The target is a DUF169 domain-containing protein from Acidobacteriota.

Target sequence: MLSYAEFSNNLTEKLKLSHIPVGIAFLDEAPAGVKHYDKAVPSACTFWTAAERELFYATASDHYNCPIGAITQGFPIPQAVSDEAMELIGMMGKISYLEAAEASNVPTVEKKHSVVVYGPLRDFDKIHPDVVLLIATPFQAMMISEASGVASWGAGHESRVLGRPACAVIPMSMKNNNTTVSMACMGARTFAGIGNDEVLISIPARAIVKLQERLPVILDANVGMKEYYDGHKGNFTPA

Starting binder: DDDFSDSDFPEDDPENLKALLLMMRFMRQIEAIEDPAEQRRQAERKLRAFIKRFPGEGVANLRFMFHFFVFRLGLVSA

The two are predicted to dock like this:
Amino acid sequence: MLSYAEFSNNLTEKLKLSHIPVGIAFLDEAPAGVKHYDKAVPSACTFWTAAERELFYATASDHYNCPIGAITQGFPIPQAVSDEAMELIGMMGKISYLEAAEASNVPTVEKKHSVVVYGPLRDFDKIHPDVVLLIATPFQAMMISEASGVASWGAGHESRVLGRPACAVIPMSMKNNNTTVSMACMGARTFAGIGNDEVLISIPARAIVKLQERLPVILDANVGMKEYYDGHKGNFTPA
Amino acid sequence: DDDFSDSDFPEDDPENLKALLLMMRFMRQIEAIEDPAEQRRQAERKLRAFIKRFPGEGVANLRFMFHFFVFRLGLVSA
């Protein structure tokens, strides 16, 4: 297995990523030598953008400005915060911000933790990320999905796509033990800088080795496929 | 004319938790008002009070959510 730095550099270079891979680790205590993030962020998902530049940890209370995010990340939070967040989800459903069925079954990170470490994936060494988070174009997501073995031709899979809330992609990828793609949400596009032409990808720790091994094969195959199609475009034009 | 007091919150609560709790209180109070003209007046007043008490960057998402909620209910302008 490549180091996290080697893996991050390989992903970035091979896919020409505009956003470097971010690591996220759910820990039961603040790790030695990692600073507490000392700036206010407008929303919990802003930590993903900050994590492109520096390695830090954040506490449960650092996420209370995003009650939906606090729930999805499964922080050990006061019951009062949990109760208010669930009511907020219900109220947002009344204005058609959330699907009513989704409001009653919000996915959560099940791993016990008290802090979250965020940072560039290349800065992870002794700390092992639980997920690698990527902001990527659909083309980059296509390559990652194929390399992860999650690009399905339709047999036996759910036809729905993940969307709001964008942060749910993290617990969903951990629950599924495989790369998961989300269309994101307007909140994350606003507060984490996800462009209109970008999607959000969560790669859980258990999926890293397979992706790492398969990515060169998938990229090479797609280069060959593109060369074939480019060379034969004239054969598909009617006479 | 205070809609809240800082003594309404546990003394050691983080600022963003206090903001979340106040936002939810205000949203519930606004929903409970039956007269539309009074509801709009209260929505605007409570939104201003919330922004005044919690102007910081660390609660910007909560200010957005509160404003968006009352805007989508037709009670304030964008």

Every structure and outcome here is a computer prediction, and none is a measurement.

## Mutant 1

R28N is expected to hurt badly. In the starting design, binder Arg28 on helix 1 forms salt bridges with target Glu84 and Glu87. Asparagine is shorter and neutral, which probably explains why the mutant finds no reliable placement on the target.

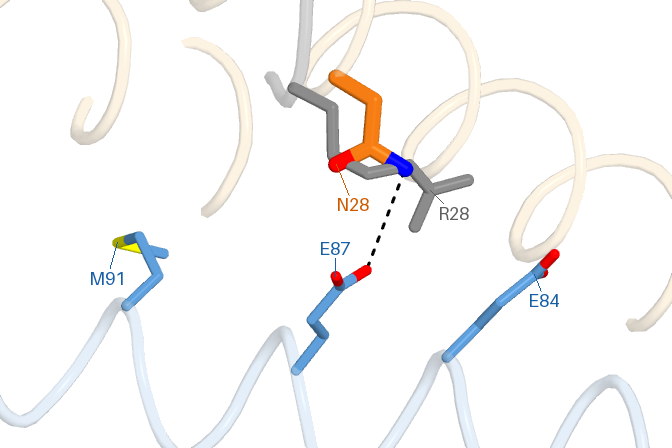
R28N near target Glu84, Glu87 and Met91, with the old side chain gray, the new one orange and the target's residues blue. Dashes in these pictures mark polar contacts in a single prediction; the discussion ignores those that don't recur across predictions.

## Mutant 2

With L20I, L62P and M65L, the binder is predicted to bind much worse. The original residues rest against target Pro67, Asn65 and Leu88, respectively, and the new complex is too uncertain to read. Proline may disrupt helix 3, though the mutations cannot be judged separately.

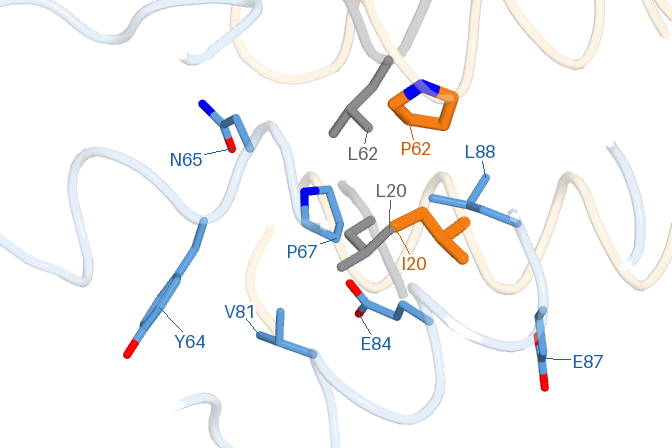
L20I and L62P with target Asn65, Pro67 and their neighbors.

## Mutant 3

R72W is predicted to bind far worse. Binder Arg72, on helix 3, lies against target Ile95. Tryptophan offers more nonpolar surface, yet no convincing complex forms, suggesting that a rigid ring cannot replace the flexible, charged chain.

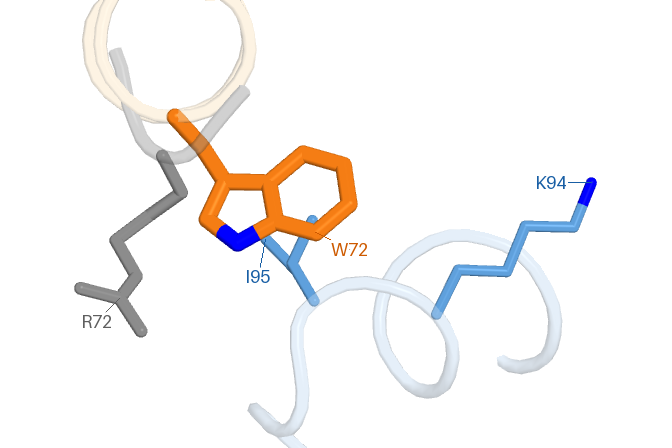
R72W overlaid on the earlier pose, beside target Lys94 and Ile95.

## Mutant 4

Together, E31L, L62S and F68T are expected to hurt greatly. The binder gives up the charge that pairs with target Lys94, the leucine against target Asn65, and the ring against target Met92, Ile95 and Tyr97. Any of these losses could explain why its position becomes uncertain.

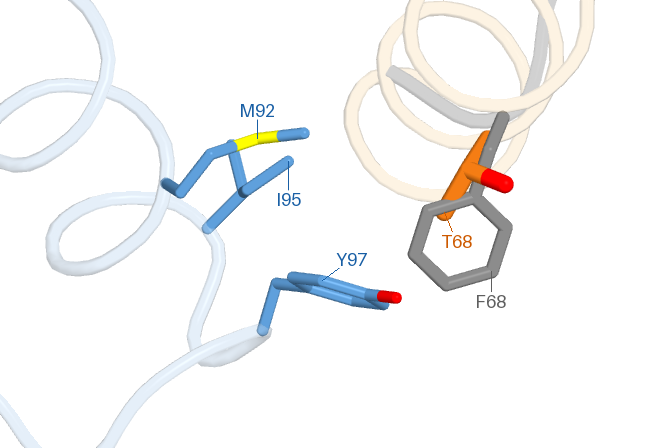
F68T with target Met92, Ile95 and Tyr97.

## Mutant 5

The combination N16D, M23P, E57W and L62E is predicted to bind much worse. Binder Asn16 originally hydrogen-bonds to the backbone of target Ser61, while binder Met23, Glu57 and Leu62 touch target Leu88, Pro42 and Asn65, respectively. No dependable arrangement remains. Proline inside helix 1 is one suspect, and added negative charge near an acidic surface is another.

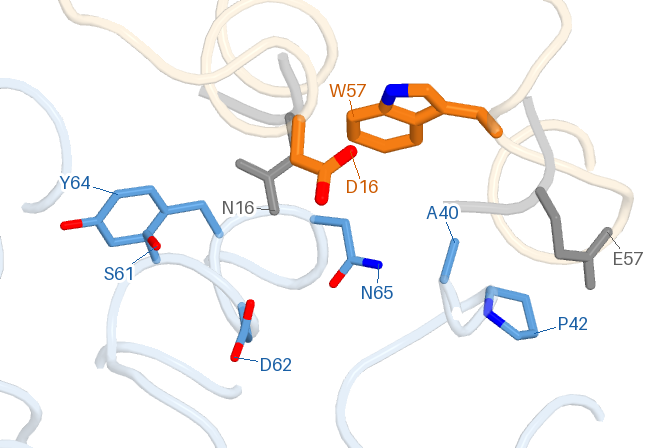
N16D and E57W overlaid on the earlier pose, with target Pro42, Ser61 and Asn65.

## Mutant 6

P14L alone is expected to hurt severely. Binder Pro14, in the loop before helix 1, sits against target Ser61 and Tyr64. Leucine is also nonpolar but yields no trustworthy complex, so proline's restraint on the backbone may be what matters.

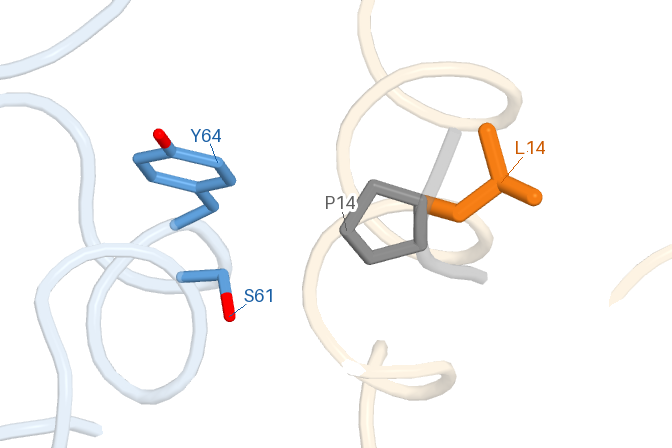
P14L overlaid on the earlier pose, beside target Ser61 and Tyr64.

## Mutant 7

D2E, L17V, L20F and L62H give a mutant that is predicted to bind better, and it becomes the running best. Where binder Leu20 reached only target Pro67, Phe20 also covers Val81, Glu84 and Ala85, plausibly filling a mostly nonpolar hollow. Binder Val17 adds target Val81 to its contact with Tyr64, and binder His62 adds target Pro67 to Asn65.

Binder Glu2 makes no lasting contact, and binder Arg28 lets go of target Glu87. The new ring at 20 is an appealing explanation, but the mutations share the credit.

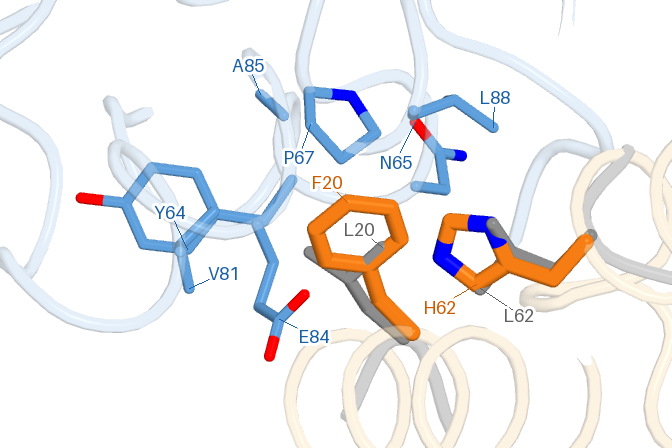
L20F and L62H with target Asn65, Pro67, Val81, Glu84 and Ala85.

## Mutant 8

F20L, M24F, E57K and F64V are expected to hurt heavily. They remove the binder's rings at 20 and 64, the latter resting on target Phe191. They also put a rigid ring where methionine fits among target Glu84, Glu87 and Leu88, and reverse a charge beside target Ala40 and Pro42. With no credible placement, the cause stays unresolved.

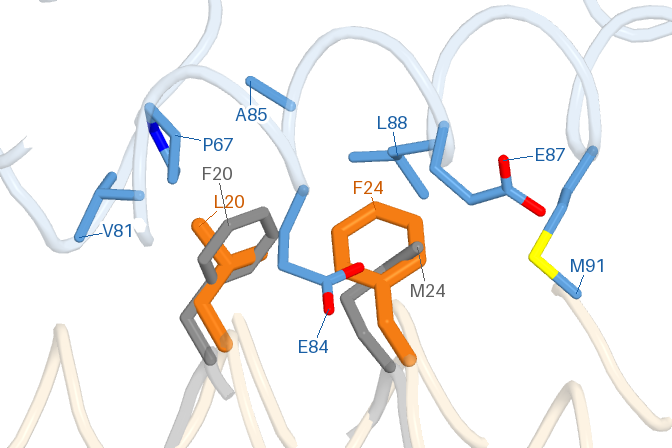
F20L and M24F overlaid on the earlier pose, with target Pro67, Val81, Glu84 and Leu88.

## Mutant 9

A binder carrying L21I, M65E, F68D and R72E is predicted to bind far worse. In the running best, binder Leu21 touches target Ala80 and Glu84, while positions 65, 68 and 72 cover target Met92, Ile95 and Tyr97. Burying carboxylates on that nonpolar patch should be costly, a likely reason that no clear complex emerges.

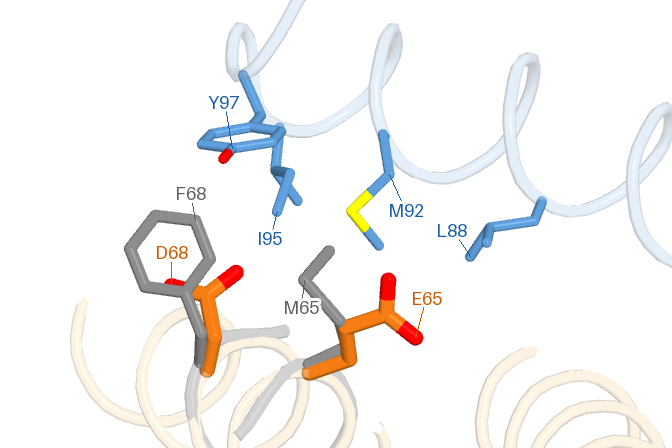
M65E and F68D overlaid on the earlier pose, with target Met92, Ile95 and Tyr97.

## Mutant 10

F20L, E31L and N61M are expected to hurt substantially. Binder Leu20 retains only target Glu84 from the ring's partners. Binder Leu31 touches target Met91 but cannot form a salt bridge with Lys94. On helix 3, binder Met61 lies against target Cys66 and Phe191, without Asn61's hydrogen bonds to the target backbone at Pro42 and Asn65. The added nonpolar contacts apparently do not repay these losses.

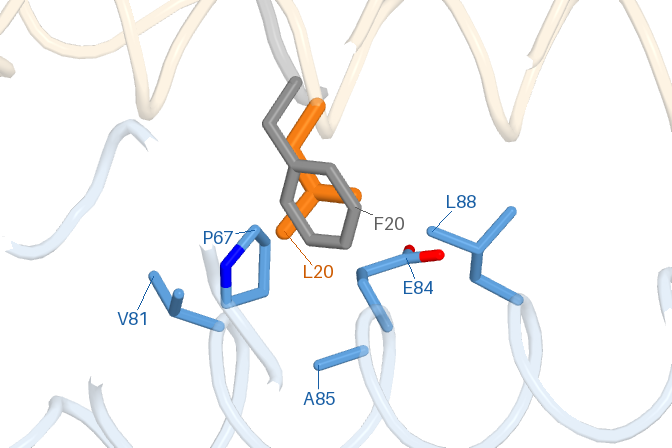
F20L with target Pro67, Val81, Glu84, Ala85 and Leu88.

## Mutant 11

With V17L, N61Q, H62L and A78S, the design is predicted to bind worse. Binder Gln61 keeps the backbone hydrogen bond with target Pro42 and gains one to Ser43, but loses the bond to Asn65. Binder positions 17 and 62 keep their partners, position 78 stays free, and Phe20 slips off target Val81. The longer amide may fit less well, although it is not tested alone.

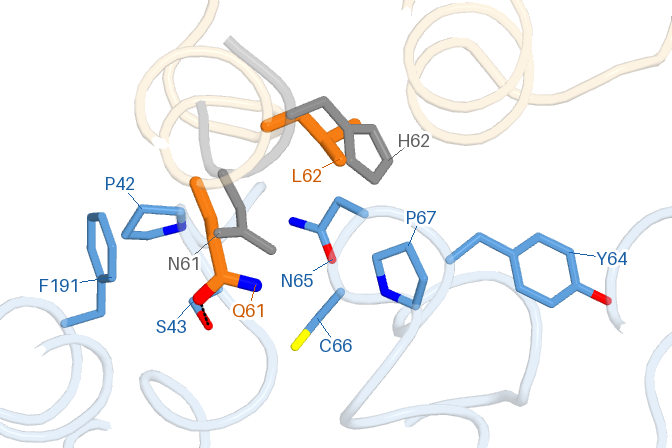
N61Q and H62L with target Pro42, Ser43, Asn65, Pro67 and Phe191.

## Mutant 12

The set F20Y, E57F, M65R and F69L is expected to hurt badly. It adds a hydroxyl to the binder's ring near target Val81, a ring beside target Pro42 and a charge against target Met92. It also shrinks binder Phe69, which spans target Met91, Met92 and Ile95. The complex becomes unreliable, perhaps because polar groups intrude on nonpolar surfaces.

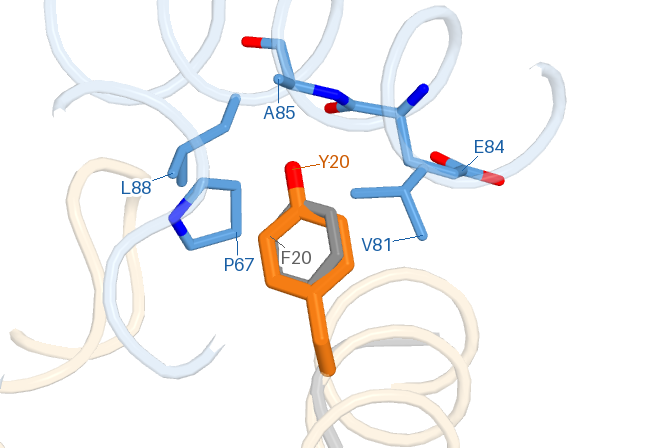
F20Y overlaid on the earlier pose, with target Pro67, Val81, Glu84 and Ala85.

## Mutant 13

F68Y is predicted to bind better and is carried into the running best. Binder Tyr68 stays against target Ile95 but no longer touches Tyr97, while binder Arg72 gains a hydrogen bond to the backbone of target Ile95. This single mutation earns the credit. Its effect may be indirect, since the hydroxyl has no evident partner on the target.

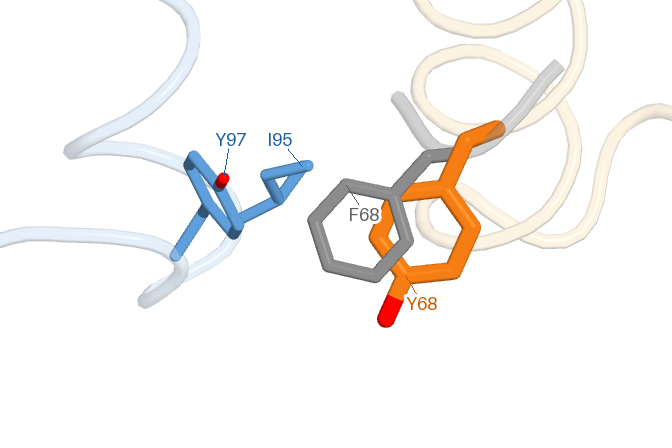
F68Y with target Ile95 and Tyr97.

## Mutant 14

F20L, L21R, E31Y and R72L together are expected to hurt greatly. Binder Leu20 loses target Val81 and Ala85, and binder Arg21 only grazes target Ala80 and Glu84. Binder Tyr31 lies against target Met91 and Lys94 without the salt bridge. Binder Leu72 reaches target Tyr97 but forfeits the hydrogen bond to Ile95, which binder Tyr68 and Leu73 also stop touching. Both helices seem to lose their grip.

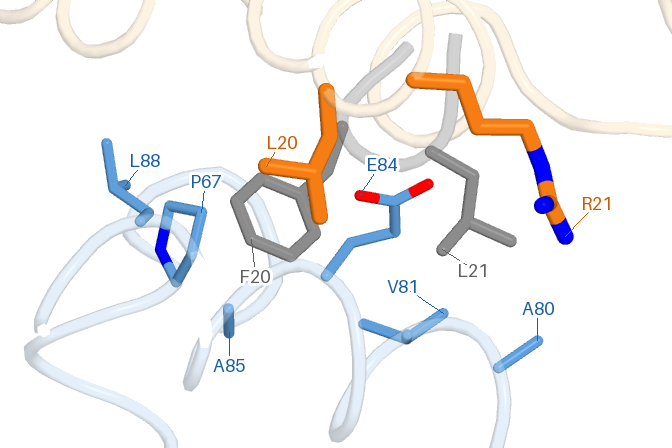
F20L and L21R with target Pro67, Ala80, Val81, Glu84 and Ala85.

## Mutant 15

The mutant with M27V, N61Y and F69Y is predicted to bind much worse. Binder Val27 still meets target Met91, and binder Tyr69 keeps its partners and adds target Lys94. Binder Tyr61, however, retains only target Phe191 and loses the hydrogen bonds to Pro42 and Asn65. That is the likeliest cost, and it agrees with the other mutants that replace Asn61.

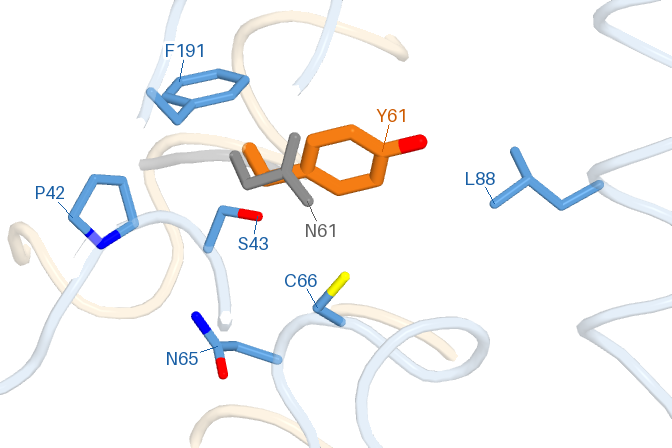
N61Y with target Pro42, Ser43, Asn65 and Phe191.

## Mutant 16

D13E, V17L and L21R are expected to help, and all enter the running best. Binder Glu13 has no stable contact, and the restored Leu17 touches target Tyr64 and Val81 as valine did. Binder Arg21 gives up leucine's packing and just brushes target Glu84, while binder Arg28 regains its salt bridge with target Glu87.

That bridge also returns in mutants 10, 11 and 14, so the contacts do not settle the reason. Extra positive charge near the target's glutamates may contribute. L21R also appears in mutant 14, a reminder that a group's outcome need not apply to each member.

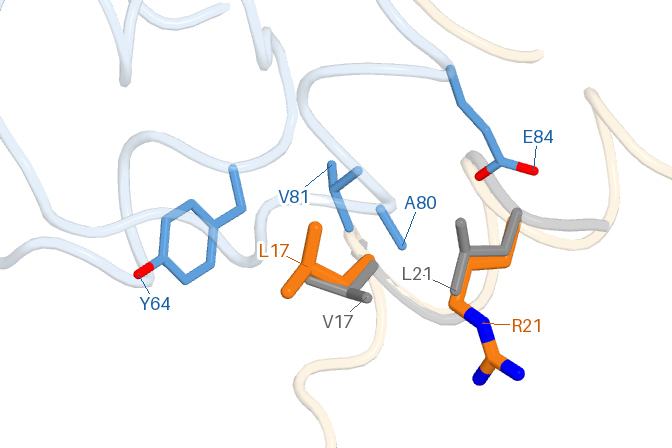
V17L and L21R with target Tyr64, Ala80, Val81 and Glu84.

## Mutant 17

N16R is predicted to bind far worse. Binder Asn16 nestles against target Tyr64 and Asn65 while hydrogen-bonding to the backbone of Ser61. Arginine leaves the complex ill-defined, probably because it is too long for a spot suited to a small amide.

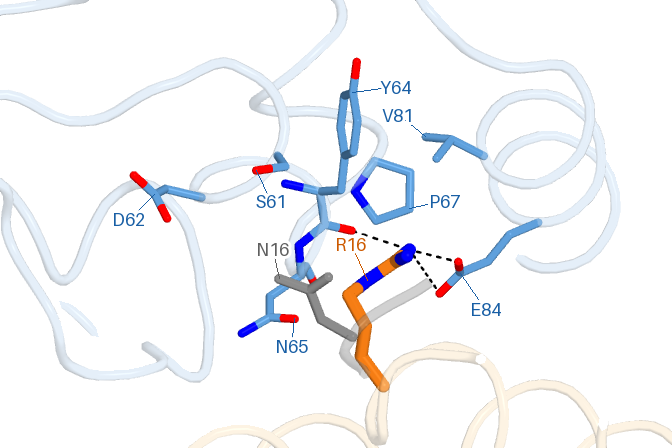
N16R overlaid on the earlier pose, with target Ser61, Tyr64 and Asn65.

## Mutant 18

On its own, R72L is expected to hurt severely. Binder Leu72 still touches target Ile95 but cannot hydrogen-bond to its backbone. Binder His62 gains a hydrogen bond to target Asn65, while binder Met23 and Met65 lose target Leu88 and Met92, respectively. Together with R72W, this suggests that nonpolar contact cannot substitute for arginine's polar, charged tip.

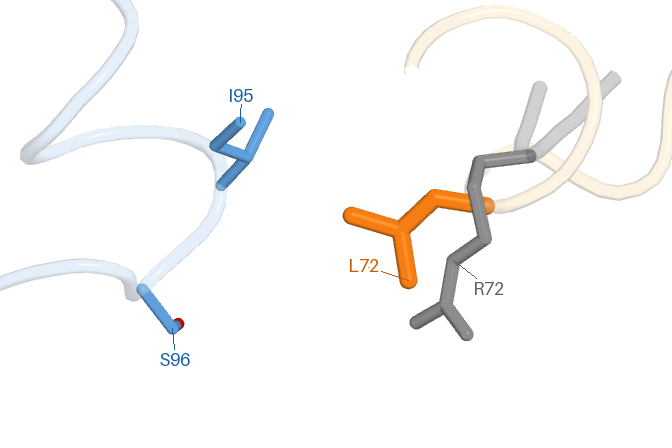
R72L with target Ile95 and Ser96.

## The final design

Mutant 16 is the best overall and is predicted to bind far better than the start. It carries D2E, D13E, L20F, L21R, L62H and F68Y, with position 17 back at leucine.

Final binder: DEDFSDSDFPEDEPENLKAFRLMMRFMRQIEAIEDPAEQRRQAERKLRAFIKRFPGEGVANHRFMFHYFVFRLGLVSA

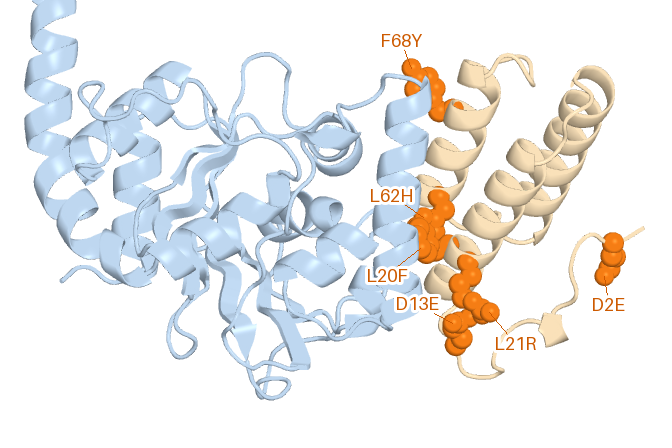
The whole final complex, with the target pale blue, the binder pale orange and side chains that differ from the start as orange spheres.

## What this target wants

The predictions favor nonpolar packing from binder helices 1 and 3. Phenylalanine at 20 fits against target Pro67, Val81 and Ala85, although it is never tested alone. Binder methionines 23, 24, 27 and 65, with Phe69 and Leu73, cover target Leu88, Met91, Met92 and Ile95. Tyrosine is preferred to phenylalanine at 68, and binder Phe64 meets target Phe191.

Around this packing, they favor specific polar partners. Binder Arg28 pairs with target Glu84 and Glu87, and binder Glu31 with target Lys94. Binder Asn16, Asn61 and Arg72 hydrogen-bond to the target's backbone, and binder Pro14 rests beside target Ser61.

Single mutations argue most directly for keeping binder Pro14, Asn16, Arg28 and Arg72. With less certainty, the combined mutations argue against replacing Asn61, shrinking the interface rings, putting proline inside the helices, or placing charges on the target's nonpolar patch.